Tuning a minibinder against a Secundilactobacillus oryzae acetyltransferase

The target is an acetyltransferase from Secundilactobacillus oryzae, and the sequence used here may be a single domain of it.

Target sequence: MTSQVLGIVLRKTGELIGCVGLYERMQDSGEPDANGRELGYMLSESAWSNGYMTEATAAIIRFAFEELRLERLYASCFEENLASMRILEKNGFQFVGQMTHSPIALFQPGQTEFFFELAFSDWQKSEKH

The binding site spans several target strands, the neighbouring helices and nearby loops. The binder is a 63-residue minibinder with three helices and a short strand.

Starting binder: MIQGDRFVLALEERAKDGGSEESRDLARKLNALRTKKEIDIYPPSRDELAYMVQQYRNGRFAQ

Every structure and every verdict on binding below comes from computation, not measurement. Each trial mutates the running best, initially the starting binder, and is compared with it. Mutations always refer to binder residues.

Trial 1. The way I see it, K36V is a non-event for predicted binding. In the loop after the binder's second helix, lysine only grazes target E55. With valine there, the backbone hydrogen-bonds to target R11, a bond that needs no particular side chain. Small gains and losses elsewhere accompany it, and the running best stays.

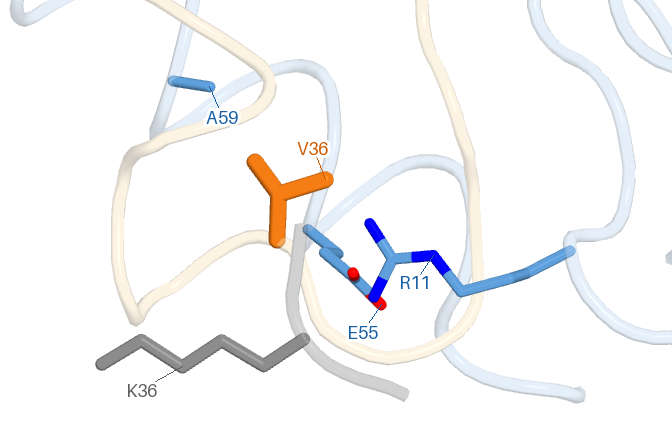
K36V near target R11, E55 and A59, with the old binder laid onto the new pose; in close-ups the old side chain is gray, the new one orange and target residues blue. Here and below, any dashes link polar atoms that lie close in one sampled model; the text goes by what most predictions agree on, which may be fewer bonds.

Trial 2. Relative to the running best, I2L does not alter the predicted association with the target. Isoleucine, at the start of the first helix, has no steady partner, while leucine rests against target F78 and Q108. This added contact brings no clear benefit, and the mutation is not kept.

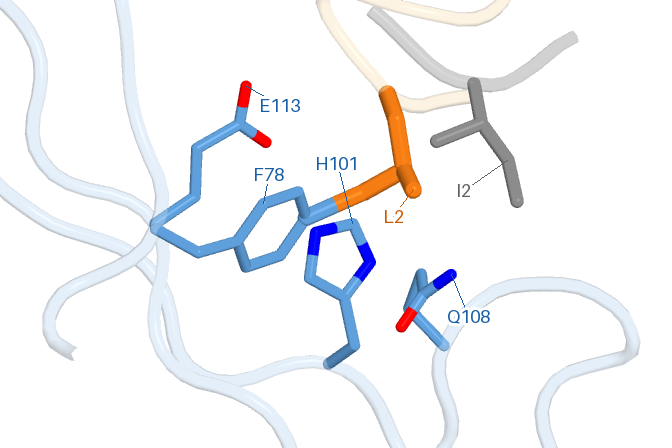
I2L with target F78, H101, Q108 and E113, the old binder laid onto the new pose.

Trial 3. Following E13I, the binder is expected to hold the target about as tightly as the running best does. Neither glutamate nor isoleucine at this first-helix position touches the target consistently, which probably explains why exchanging a charge for a hydrocarbon matters so little. E13 stays.

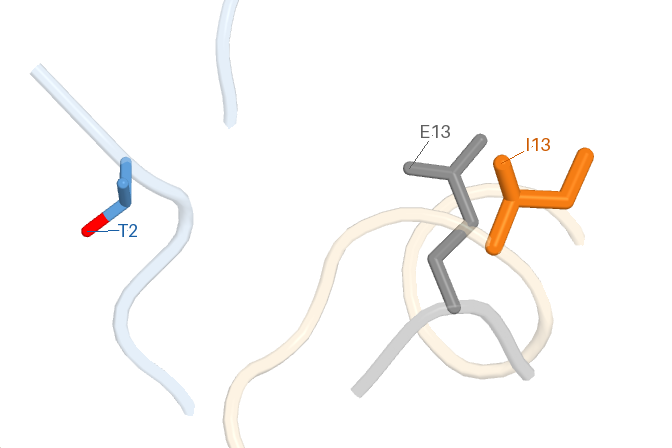
E13I with target T2.

Trial 4. With E22H, Y56F and A62V assessed together, the modelled binder performs like the running best. In the second helix, histidine gives up glutamate's contact with target M1 and its hydrogen bond to target Q4. In the third, phenylalanine lies against target M42 just as tyrosine does. In the tail, valine preserves the backbone bond to target L43 and the contact with W48, and also reaches target E45. The effects may be small or may cancel; none of the three is kept.

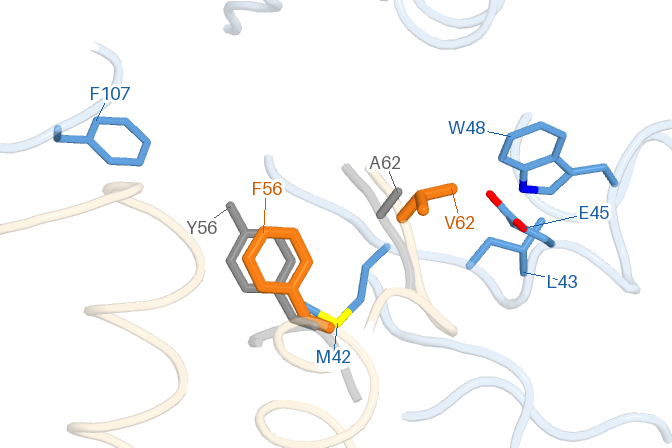
A62V and Y56F with target M42, L43, E45, W48 and F107.

Trial 5. In the L30Y variant, predicted recognition of the target is intact. Leucine in the second helix sits against target L6, A59 and I60. Tyrosine retains A59 and trades the others for target F63. One hydrophobic contact seems able to stand in for another here, and L30 remains.

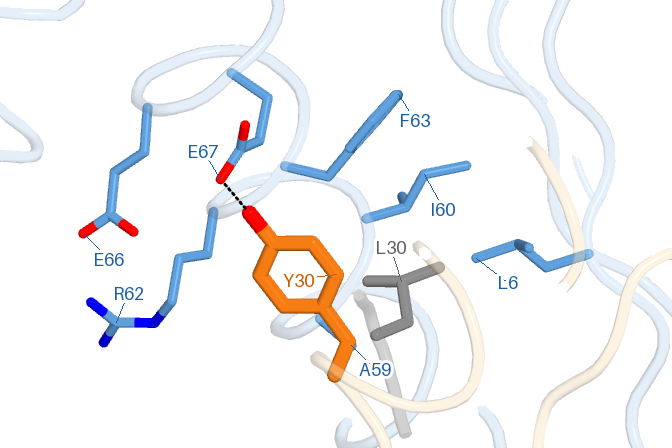
L30Y with target L6, A59, I60, R62, F63, E66 and E67.

Trial 6. In this model, R14Q appears to leave the binder better at binding the target. Arginine in the first helix merely brushes target S3 and V5. Glutamine hydrogen-bonds to S3 and to the backbone of V5, and nestles against V5 as well. Its shorter, neutral side chain, able to both donate and accept hydrogen bonds, probably suits this uncharged stretch better. R14Q enters the running best.

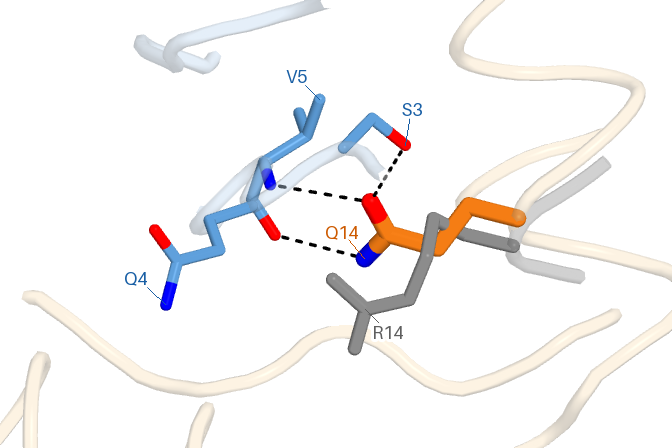
R14Q with target S3, Q4 and V5.

Trial 7. As I read it, Q63I is a loss for predicted binding. The binder's last residue keeps its backbone hydrogen bond to target N81, and isoleucine adds contact with target M42. Farther away, binder I39 loses touch with target V9 and L10. The local contacts do not explain the decline, and Q63 is retained.

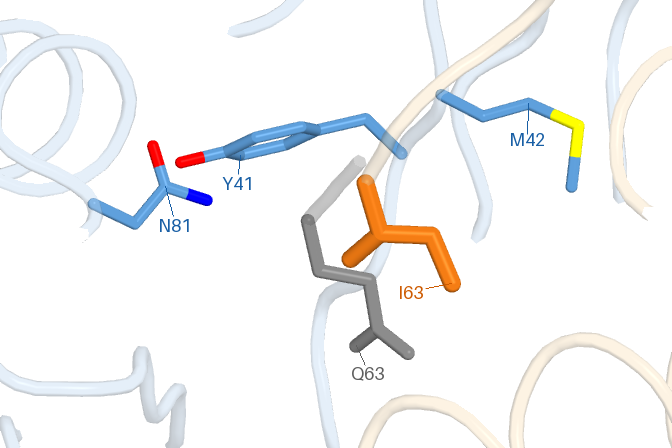
Q63I with target Y41, M42 and N81.

Trial 8. Relative to the running best, Y42I strengthens the predicted association with the target. This residue lies in the binder's strand, which pairs with a target strand through backbone hydrogen bonds. Isoleucine preserves tyrosine's backbone bond to target G7 and its packing on G7 and V9, but no longer reaches target L16. Beta-branched side chains favor strand conformations, so it may steady the pairing, although the contacts alone do not show why it helps. Y42I is carried forward alongside R14Q.

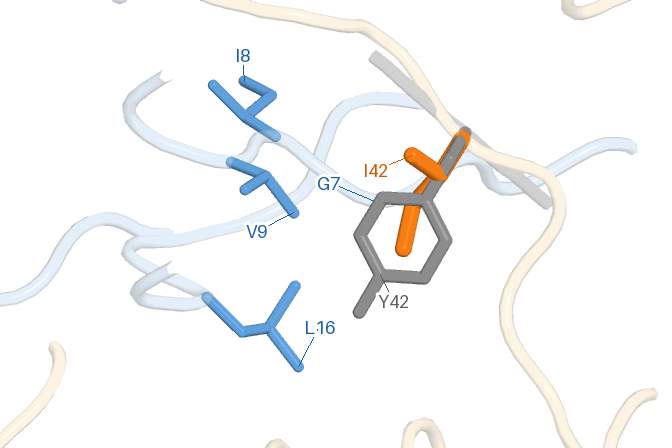
Y42I with target G7, I8, V9 and L16.

Trial 9. Following L30V, the binder should bind about as tightly as the running best, according to the prediction. Leucine now touches target L6, A59, I60 and F63, and the smaller valine keeps all but I60. Taken with the tyrosine result, this suggests that the patch accepts hydrophobic side chains of quite different sizes. L30 stays.

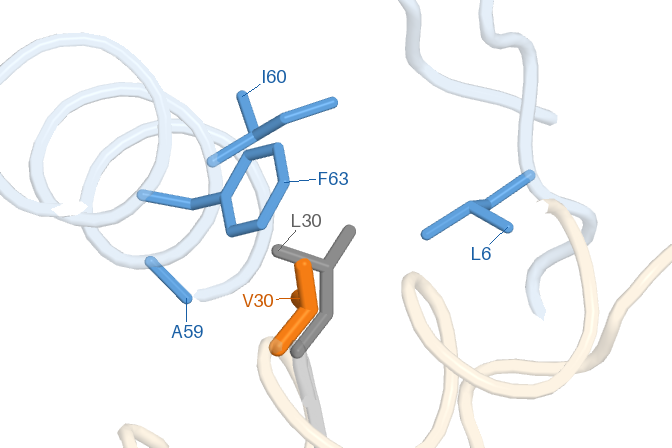
L30V with target L6, A59, I60 and F63.

Trial 10. When K37Q is assessed, the binder's computed performance matches that of the running best. Lysine, in the loop before the strand, lies against target R11 and bonds to it through the backbone. Glutamine does both, adds a side-chain hydrogen bond and removes a positive charge beside the arginine. The chemistry looks favorable, but such bonds often gain little where water competes for them. The mutation is set aside.

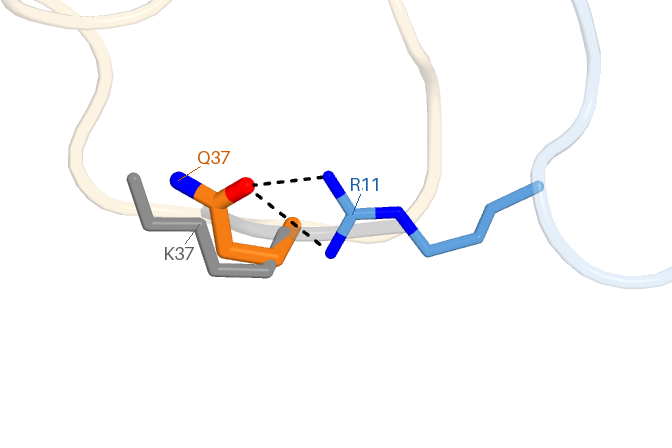
K37Q with target R11.

Trial 11. In the F7E variant, predicted recognition of the target is far poorer. Phenylalanine reaches from the first helix across target V5, C19, Y23, G40, Y41 and M42. Glutamate hydrogen-bonds to the backbone of Y41 but loses V5, C19 and M42. The likely cost is twofold: a hydrophobic surface loses its aromatic cover, and a charge sits where nothing positive balances it. F7 remains.

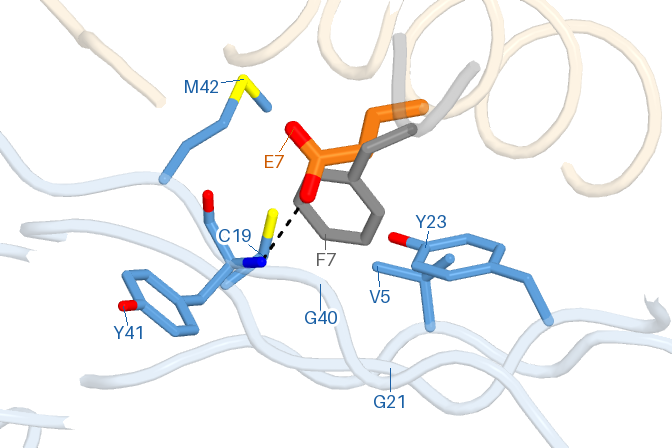
F7E with target V5, C19, G21, Y23, G40, Y41 and M42.

Trial 12. In this model, A27K appears to make the binder worse at binding the target. Alanine in the second helix tucks against target L6, whereas lysine finds no steady partner. Nearby, binder L30 loses target I60, and binder R34 loses its salt bridge to target E55. A long, charged side chain may fit poorly here and disturb how the helix sits. A27 stays.

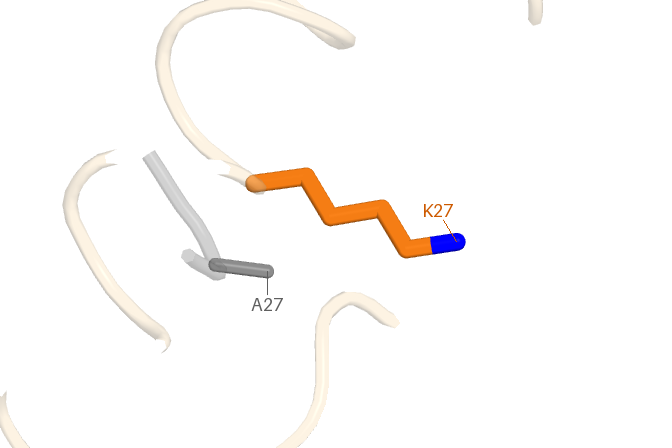
A27K, with the old binder laid onto the new pose and no target residue close enough to be drawn.

Trial 13. To my eye, the combination of L11V, A27V and K29M is a loss for predicted binding. Shortening first-helix L11 keeps target V5 but gives up C19 and M42. Valine at 27, like lysine before it, fails to keep the contact with target L6. Methionine at 29, in the second helix, leans on target E67, which lysine only skims. Lost hydrophobic packing is a plausible cause, but no single mutation can be blamed. All three are dropped.

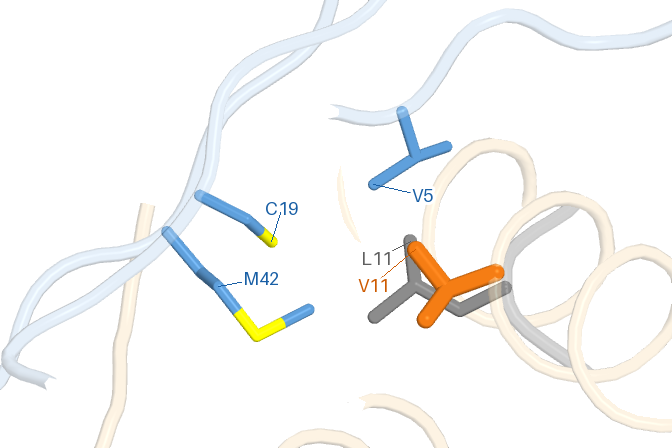
L11V with target V5, C19 and M42.

Trial 14. Against the running best, R34H leaves the predicted association with the target unchanged. Arginine, just past the second helix, forms a salt bridge with target E55 but also sits near the like charge of target R11. Histidine still touches E55 and has neither interaction, so the lost attraction and the relieved repulsion may offset each other. R34 is retained.

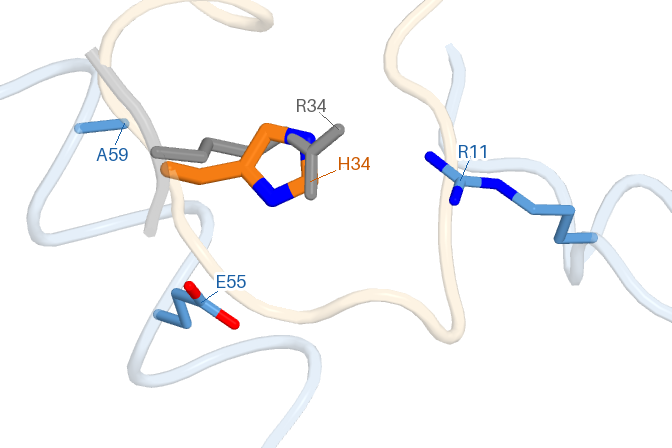
R34H with target R11, E55 and A59.

Trial 15. Following R60V, the binder is predicted to grip the target about as tightly as before. This tail residue meets target E45 through a backbone-to-backbone hydrogen bond, which valine makes just as arginine does. The side chain appears to contribute little, and the running best stands.

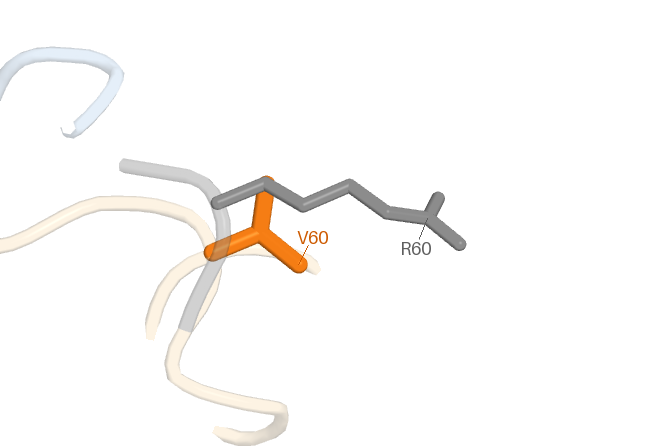
R60V, with no target residue close enough to be drawn.

Trial 16. Assessed with K29R, L30A and M52F together, the binder underperforms the running best in the model. Arginine at 29 turns glancing contacts into packing on target F63 and a salt bridge with target E67. Phenylalanine at 52, in the third helix, meets the same target L16, G18 and C19 as methionine. Alanine at 30, however, can scarcely reach the patch that leucine covers. Since valine and tyrosine are tolerated there, alanine may simply be too small, though this trial does not isolate it. None is kept.

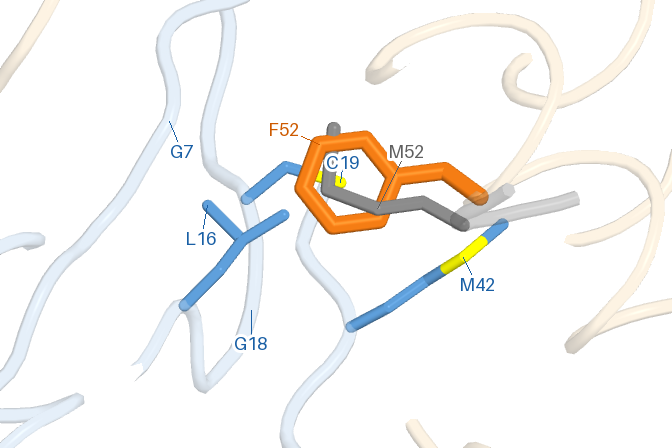
M52F with target G7, L16, G18, C19 and M42.

Trial 17. In the I2L variant, now built on the binder carrying R14Q and Y42I, predicted recognition is intact. Isoleucine again has no steady contact, and this time leucine only grazes target F107. Its shifting partners suggest that this end of the helix has no firm seat on the target. I2 stays.

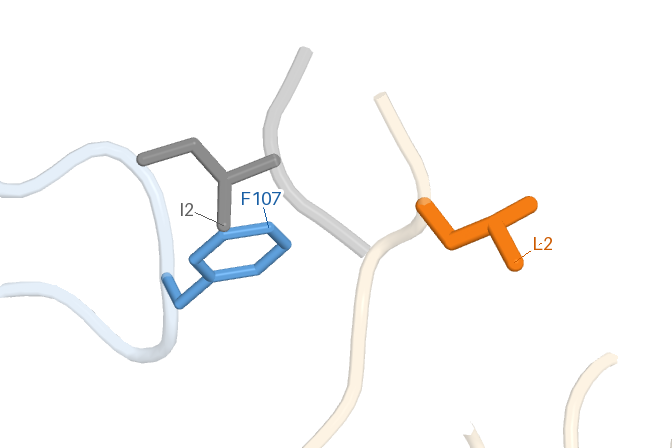
I2L with target F107, the old binder laid onto the new pose.

Trial 18. In this model, A62H appears to leave the binder no better or worse at binding the target. Histidine keeps alanine's backbone bond to target L43 and adds packing on target E45 and W48, much as valine does in trial 4. The backbone seems to be what counts in this part of the tail, and A62 remains.

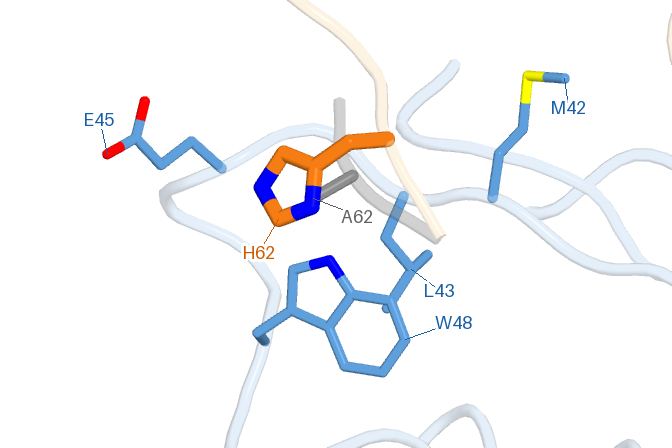
A62H with target M42, L43, E45 and W48.

Trial 19. The way I see it, A10V, L26M and E38T together are a gain for predicted binding. In the first helix, valine offers target Y23 more hydrocarbon than alanine does. In the second, flexible methionine keeps leucine's contacts with target Q4, L6 and F63 and extends to I60. Just before the strand, threonine preserves the backbone bond to target R11 and the packing on target Y52, and replaces a negative charge with a hydroxyl that hydrogen-bonds to target E55. Each could help, but the credit cannot be divided. All three are carried forward.

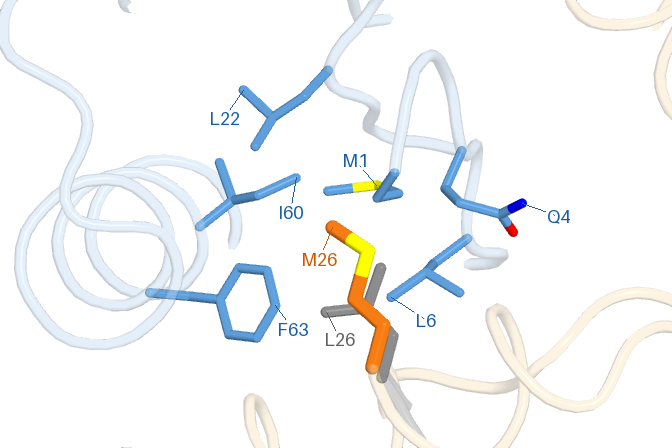
L26M with target M1, Q4, L6, L22, I60 and F63.

The overall best design carries A10V, R14Q, L26M, E38T and Y42I. It is predicted to bind far better than the starting binder, and its interface is modelled with confidence.

Final binder: MIQGDRFVLVLEEQAKDGGSEESRDMARKLNALRTKKTIDIIPPSRDELAYMVQQYRNGRFAQ

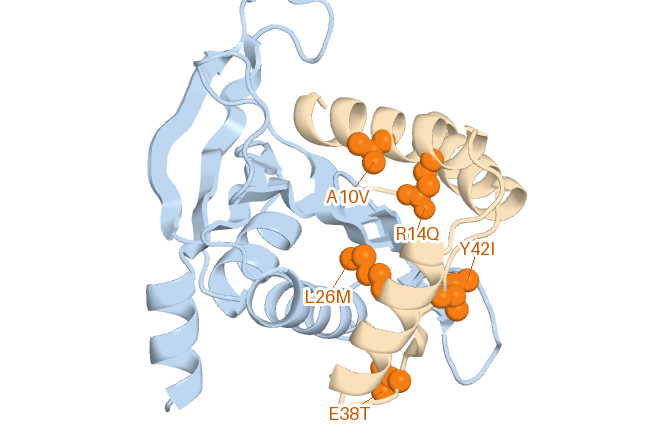
The final complex, with the target pale blue, the binder pale orange and the side chains that differ from the start as orange spheres.

So what does this target want from a binder? The predictions favor hydrophobic cover for target V5, C19, Y23 and M42, supplied by the aromatic ring of binder F7 with V10 and L11 alongside. At binder position 14 they favor glutamine over arginine. Its bond to the backbone of target V5 survives in the final design, while the one to S3 does not.

Against target L6, A59, I60 and F63, the predictions favor a hydrophobic face on the second helix: methionine at 26 in the best design, a small alanine at 27, and probably something larger than alanine at 30. They also favor a strand paired with target G7 to R11, with isoleucine at binder position 42, and the best design places neutral threonine at 38 beside target E55. Binder positions 60 and 62 hold target E45 and L43 through the backbone and tolerate the side chains tried.

The predictions argue most strongly against glutamate at binder position 7, and also against lysine at 27 and isoleucine at 63. Shrinking L11 or cutting L30 to alanine looks risky, although each is tested only in combination. Extra contacts at binder positions 2, 36, 37 and 62 bring no clear predicted gain.